Student: The target is the XisI protein from Bacteroidota: MDRKIKKYQKILTDFLVAESISKDLGTIELQVITDFKNNHFQLVETGWFEKRFIYQVVFHFDIKPNGRVWILVNNTDTLVAEELIKKGIPATDIVLGFHPAHARQYTGFAVA

The starting minibinder is: MSDKNIEKLKKLLEEFKKDEEKAKEEFKKKLREKYKEEGDEKKIKFGVRLALRDVRKEYEEKYNEIGENMSEEEYKKVIDEILEFEEMLYGGNQ

Co-folded model of the target and the binder:
């Protein structure tokens, strides 16, 4: 379990670092914010786009004690569950947390 | 009465699809006129994404209101529509 969680922590952090670089606009900064103790992983964008102030969580992942990765926020056009599968997190270890529990049995991902 | 909520959800989903596509195309055109240089593609993509977030926020509120009024029986009849709606709101499929 600890080895699996460590693997997923690295996958998620590397994904977020890559996204922070590829989406950087200069005046919109992207910050990778991680809590390895409680297993929360965020990408947050902040700054100004034209006349509009931006403060938005772009991604938020959570690794539960059972070793499954919850996708809580995806404010992009990236199919992030599929990207995580390509990087080595099987669908059976991914929960689409933005669906209510009773709907998750129909998604093809883990329920909880 | 219960079919009314099912029909409201299905109609709202079709409106969401239409409005999101319309916003995407309208903002893409507007931003390309404003940012004509080759190096501005990241700005255009970000601006379109921001416009889509605004549309999604509007539809999220309406979606939640319908869901609060749906019975478990109604919910089971529209599970595919619910999954599609939530993927559009939160899943990054657009």
């Amino acid at each position: 379990m600890d080895r699996k969680i460590k693997k997923y922590q690295k996958i998620l952090t590397d994904f977020l670092v890559a996204e922070s670089i590829s989406k950087d606009l200069g005046t919109i900064e992207l910050q990778v914010i991680t809590d390895f103790k409680n297993n929360h992983f965020q990408l947050v964008e902040t700054g100004w786009f034209e006349k509009r102030f931006i403060y938005q969580v772009v991604f938020h992942f959570d690794i539960k004690p059972n070793g499954r990765v919850w996708i809580l926020v995806n404010n992009t056009d990236t199919l992030v569950a599929e990207e995580l599968i390509k990087k080595g997190i099987p669908a059976t270890d991914i929960v689409l947390g933005f669906h209510p529990a009773h709907a998750r049995q129909y998604t093809g991902f883990a329920v909880a | 009465m219960s079919d009314k909520n099912i029909e409201k959800l299905k109609k709202l989903l079709e409106e969401f699809k239409k409005d999101e596509e319309k916003a995407k195309e309208e903002f893409k055109k507007k931003l390309r006129e404003k940012y004509k240089e080759e190096g501005d593609e990241k700005k255009i993509k970000f601006g379109v994404r921001l416009a889509l977030r605004d549309v999604r926020k509007e539809y999220e509120e309406k979606y939640n209101e319908i869901g609060e009024n749906m019975s478990e029986e109604e919910y089971k009849k529209v599970i595919d529509e619910i999954l599609e709606f939530e993927e559009m709101l939160y899943g990054g499929n657009q």

Tutor: All structures and binding effects here are predicted by computer, not measured in a laboratory.

Student: What happens with lysine in place of the binder's Phe46, threonine in place of Tyr75 and leucine in place of Asn93? Phe46, in helix 2, rests against the target's Leu25, Ile28, Glu45, Phe49 and Ile54. Tyr75 hydrogen-bonds to target His102, and Asn93 touches target Leu79.

Tutor: This design is predicted to bind much worse. Lys46 pairs with Glu45 but leaves Ile28 and Ile54, and Thr75 loses the hydrogen bond. A salt bridge probably cannot replace a ring on this largely hydrophobic patch.

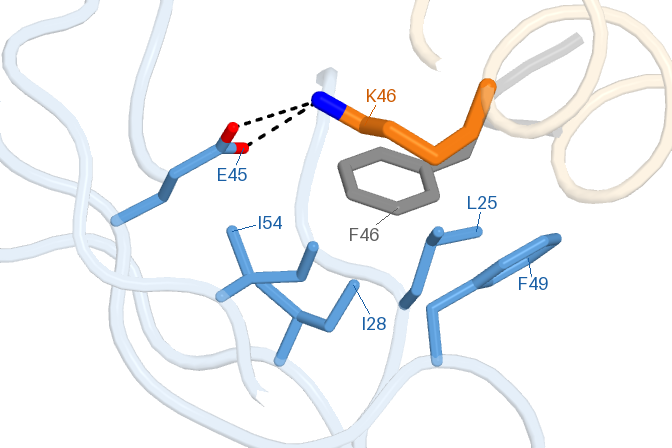
Lysine in place of Phe46 near Leu25, Ile28, Glu45, Phe49 and Ile54, with the old side chain gray, the new one orange and target residues blue. The close-ups each come from a single predicted structure, whose polar contacts are dashed; the text follows the consensus of the predictions, so the two can differ.

Student: From the start again, what about methionine in place of Phe46, aspartate in place of Gly92 and glutamate in place of Asn93? Gly92 only grazes the target loop around Asp77.

Tutor: Expect a far weaker binder. Met46 misses target Glu45 and Ile54. Asp92 adds hydrogen bonds, but Glu93 sits beside target Asp77, so repulsion may compound the poorer packing.

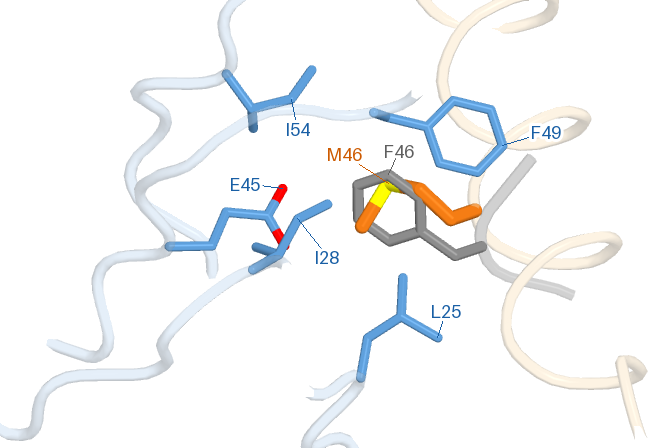
Methionine in place of Phe46, near target Leu25, Ile28 and Phe49.

Student: And leucine in place of Lys34, arginine in place of Lys43 and alanine in place of Phe46? Lys34, in helix 1, forms a salt bridge with target Glu50, while Lys43 brushes target Leu25 and Phe49.

Tutor: These swaps are predicted to diminish binding sharply, and no reliable complex emerges. Losing both ring and salt bridge is a plausible cause.

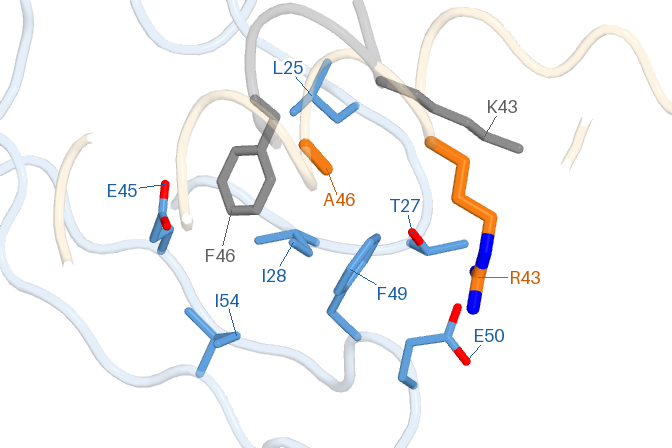
Alanine in place of Phe46 and arginine in place of Lys43, near target Leu25, Phe49 and Glu50.

Student: Suppose we put glycine in place of Phe46, threonine in place of Ile79 and leucine in place of Gly92? Ile79, in helix 3, lies against target Ala103 and Tyr106.

Tutor: That is expected to hurt badly, with the binder's placement uncertain. Both helices give up hydrophobic bulk, and glycine may also loosen helix 2.

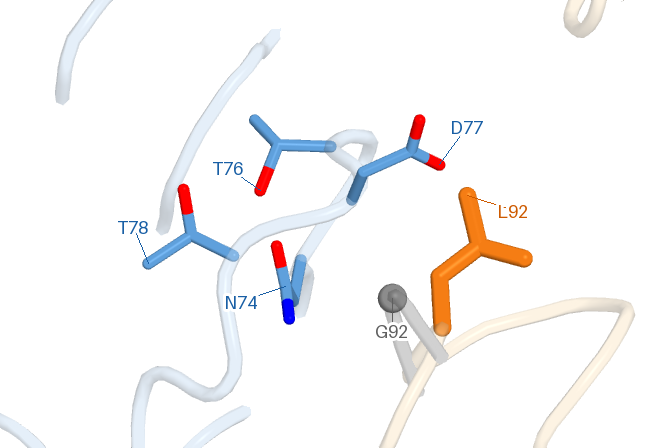
Leucine in place of Gly92, near target Asn74, Thr76, Asp77 and Thr78.

Student: How about isoleucine in place of Leu31, leucine in place of Phe46 and valine in place of Leu50? Leu31 skims target Glu50, and Leu50 meets target Arg52 and Ile54.

Tutor: The design is predicted to bind worse. Val50 keeps both partners, but Leu46 reaches only Ile28 and Phe49, suggesting that hydrophobicity alone does not cover this patch.

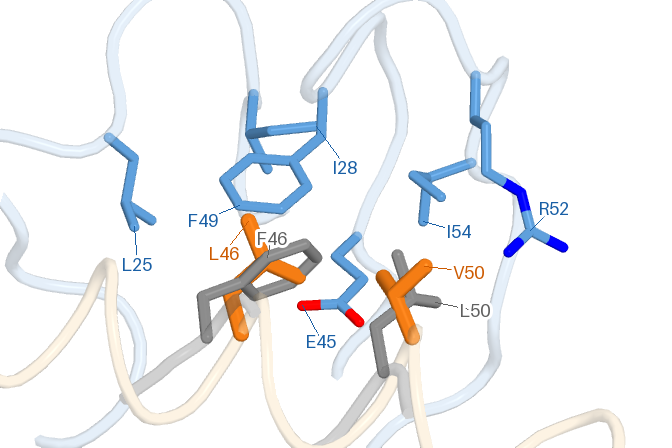
Leucine in place of Phe46 and valine in place of Leu50, near target Ile28, Phe49, Arg52 and Ile54.

Student: What of methionine in place of Lys34, isoleucine in place of Arg56 and serine in place of Tyr90? Lys34 has its salt bridge, Arg56 has no lasting partner, and Tyr90 leans on target Phe98.

Tutor: A much weaker binder is expected, without a trustworthy binding position. The missing charge pair or aromatic contact could be responsible.

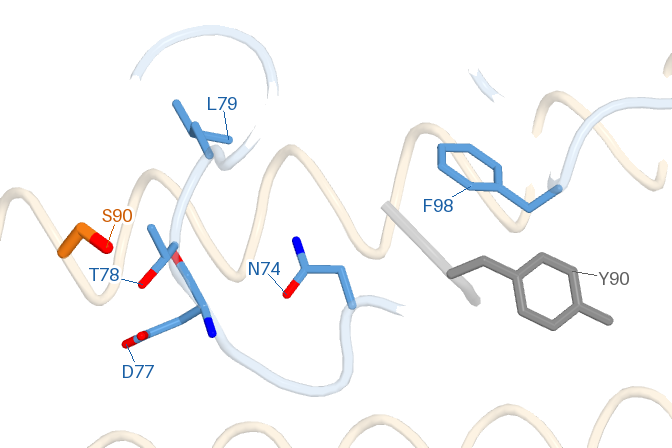
Serine in place of Tyr90, laid onto the earlier design's pose near target Leu79 and Phe98.

Student: Then tyrosine in place of Phe46, aspartate in place of Lys76 and aspartate in place of Glu87? Lys76 holds nothing on the target, while Glu87 touches its Phe98 and hydrogen-bonds to its His99.

Tutor: This is predicted to boost binding, and becomes the best design so far. Tyr46 keeps most of the ring's contacts and hydrogen-bonds to target Glu45. Asp76 bonds to target His102, and Asp87 still holds His99. Either new bond may contribute.

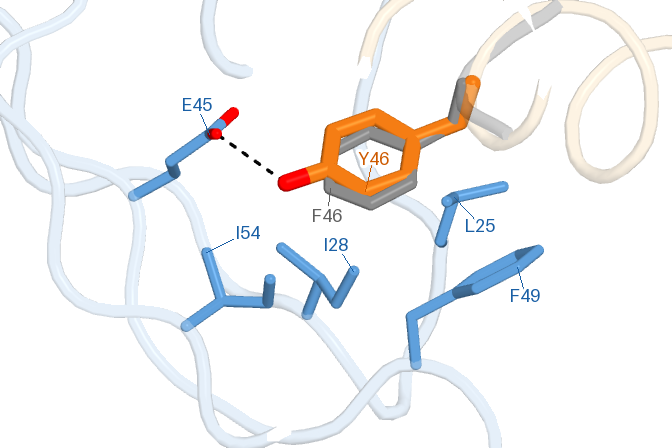
Tyrosine in place of Phe46, near target Leu25, Ile28, Glu45 and Phe49.

Student: Building on that, what about leucine in place of Arg49, lysine in place of Leu52 and lysine in place of Asn93? Arg49 pairs with target Glu45 and contacts Asn75 and Thr76. Leu52 has no steady partner, and Asn93 touches target Leu79.

Tutor: It is predicted to bind better, so all three swaps carry forward. Leu49 keeps only Thr76, but Lys52 and the binder's Arg56 now both form salt bridges with target Asp77. Positive charge seems well placed beside that acidic residue.

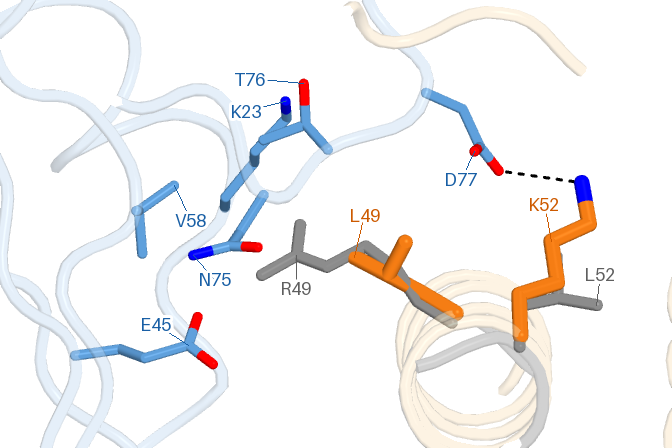
Leucine in place of Arg49 and lysine in place of Leu52, near target Glu45, Thr76 and Asp77.

Student: And asparagine in place of Arg53, leucine in place of Arg56 and leucine in place of Tyr90? Arg53 pairs with target Glu45 and bonds to Asn75's backbone. The other two hold target Asp77 and Phe98.

Tutor: Those swaps are expected to hurt greatly, leaving no dependable pose. Removing two arginines that face acidic residues is a likely reason.

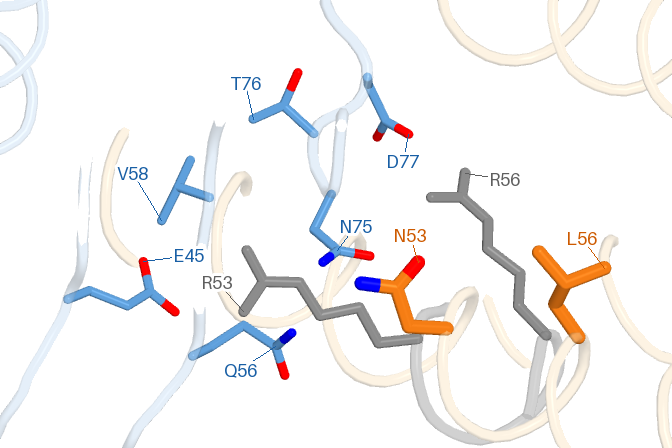
Asparagine in place of Arg53 and leucine in place of Arg56, laid onto the earlier design's pose near target Glu45 and Asp77.

Student: What about valine in place of Gly67, threonine in place of Ser71 and alanine in place of Val78? These lie around the turn between helices 2 and 3, without steady target contacts.

Tutor: A stronger binder is expected, making this the best design so far. The new residues also stay off the target, though the binder's Lys43 now rests on target Phe49. The contacts don't really explain the gain.

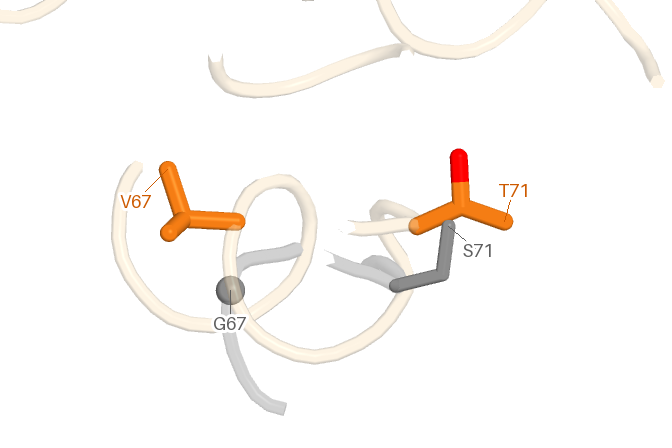
Valine in place of Gly67 and threonine in place of Ser71, with no target residue close enough to draw.

Student: On that background, how do aspartate in place of Glu72, phenylalanine in place of Tyr75 and valine in place of Gln94 fare? Glu72 has no target partner, Tyr75 touches target His102, and Gln94 touches target Asp77.

Tutor: They are predicted to diminish binding. Phe75 keeps His102 and adds target Pro100, while Val94 scarcely reaches Asp77. Losing polar groups may matter, but the cause is unclear.

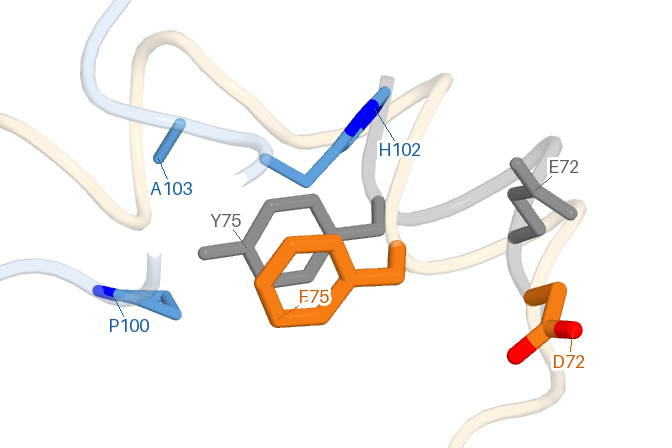
Phenylalanine in place of Tyr75 and aspartate in place of Glu72, near target Pro100, His102 and Ala103.

Student: Consider tyrosine in place of Leu31, histidine in place of Lys42 and arginine in place of Glu86. Leu31 skims target Glu50, Lys42 bonds to target Ser22's backbone, and Glu86 bonds to target His99.

Tutor: That design is predicted to bind far worse. Tyr31 meets target Phe49, His42 moves to Lys23, and Arg86 bonds to Phe98's backbone. These contacts apparently cannot replace the two original hydrogen bonds.

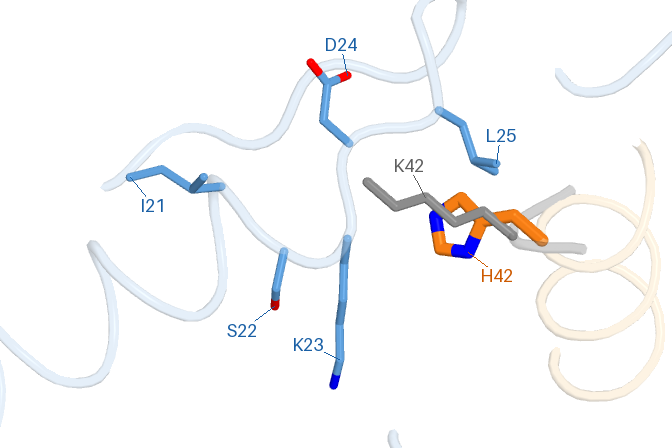
Histidine in place of Lys42, near target Ser22, Lys23 and Asp24.

Student: What about leucine in place of Tyr35, phenylalanine in place of Arg53 and lysine in place of Leu83? Tyr35 bonds to target Glu50, Arg53 holds target Glu45 and Asn75, and Leu83 nestles against target His99 and Tyr106.

Tutor: Expect a much weaker binder, in a shifted position. Leu35 loses contact, Phe53 keeps only packing against Asn75, and Lys83 hardly reaches Tyr106. Disturbing several anchors probably dislodges the binder.

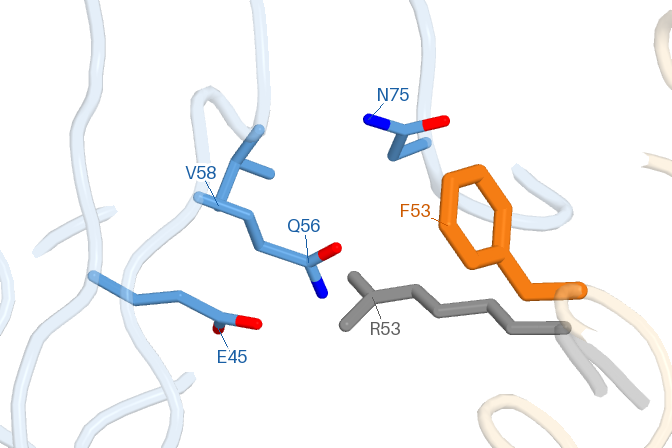
Phenylalanine in place of Arg53, near target Glu45 and Asn75.

Student: And phenylalanine in place of Leu49, alanine in place of Arg53 and asparagine in place of Asp87? Leu49 touches target Thr76, Arg53 has the same partners, and Asp87 bonds to target His99.

Tutor: This is expected to hurt. Phe49 spreads over target Asn75 to Asp77 and Asn87 keeps its bond, but Ala53 reaches nothing and Arg56 lets go of Asp77. The lost salt bridges likely outweigh the added packing.

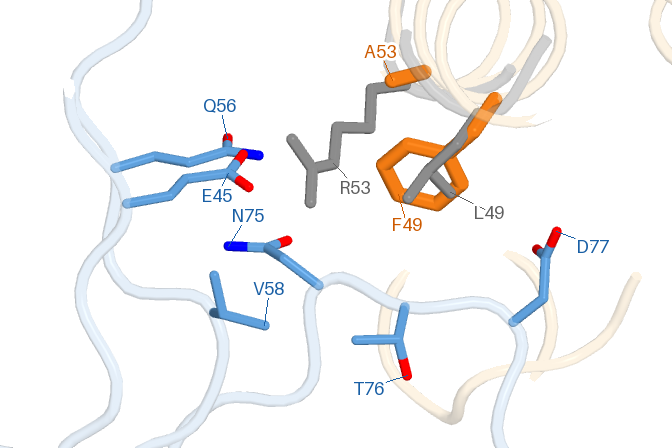
Phenylalanine in place of Leu49 and alanine in place of Arg53, near target Glu45, Asn75, Thr76 and Asp77.

Student: How about isoleucine in place of Lys34, lysine in place of Tyr46 and lysine in place of Gly47? Lys34 pairs with target Glu50, Tyr46 covers the hydrophobic patch, and Gly47 grazes target Phe49.

Tutor: Binding is predicted to diminish steeply. Ile34 loses contact, although Lys47 takes over Glu50. Lys46 pairs with Glu45 but leaves Ile28, again suggesting that charge cannot substitute for the ring.

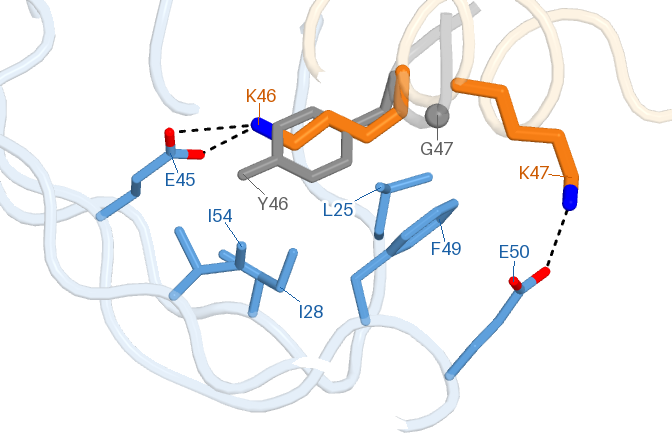
Lysines in place of Tyr46 and Gly47, near target Glu45, Phe49 and Glu50.

Student: What about valine in place of Tyr46, methionine in place of Arg56 and proline in place of Asp76? The old residues bond to target Glu45, Asp77 and His102, respectively.

Tutor: The result is predicted to bind much worse. Val46 still touches the hydrophobic patch, but all three polar links vanish, which probably explains the drop.

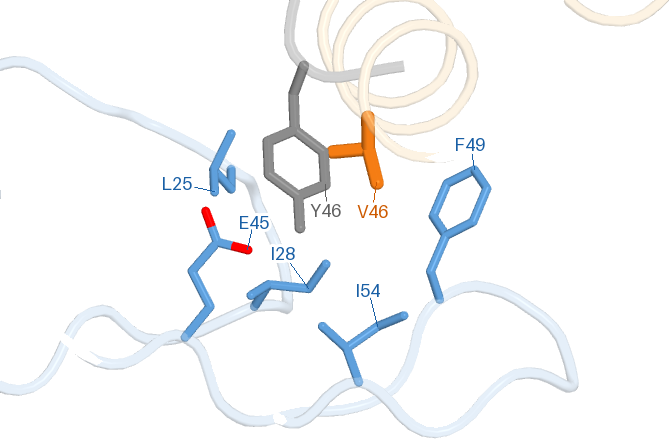
Valine in place of Tyr46, near target Leu25, Ile28, Glu45 and Phe49.

Student: Which design comes out best overall?

Tutor: The one with Tyr46, Leu49, Lys52, Val67, Thr71, Asp76, Ala78, Asp87 and Lys93. It has a confidently modelled interface and is predicted to bind far better than the start: MSDKNIEKLKKLLEEFKKDEEKAKEEFKKKLREKYKEEGDEKKIKYGVLLAKRDVRKEYEEKYNEIVENMTEEEYDKAIDEILEFEDMLYGGKQ

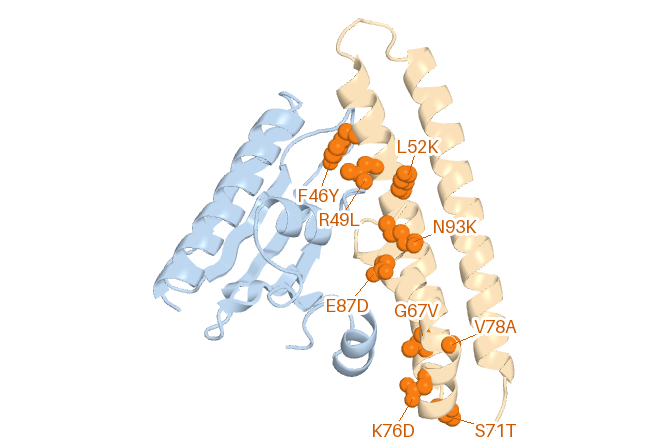
The final complex, with the target pale blue, the binder pale orange and side chains that differ from the start as orange spheres.

Student: So what does this target want?

Tutor: Swaps came in groups, so individual credit is uncertain. On helix 2, the predictions favor an aromatic ring at 46, particularly tyrosine, which covers the target's Leu25, Ile28 and Phe49 while bonding to Glu45. They favor positive side chains at 52, 53 and 56, facing target Asp77 and Glu45. Lys34 and Tyr35 hold target Glu50, and Lys42 holds the Ser22 backbone.

On helix 3, they favor hydrophobic residues at 79 and 83 against target Tyr106, tyrosines at 75 and 90 against His102 and Phe98, and acidic residues at 76, 86 and 87 for the target's two histidines. They disfavor a nonaromatic residue at 46, uncharged replacements at 34, 53 or 56, and probably negative charge beside target Asp77.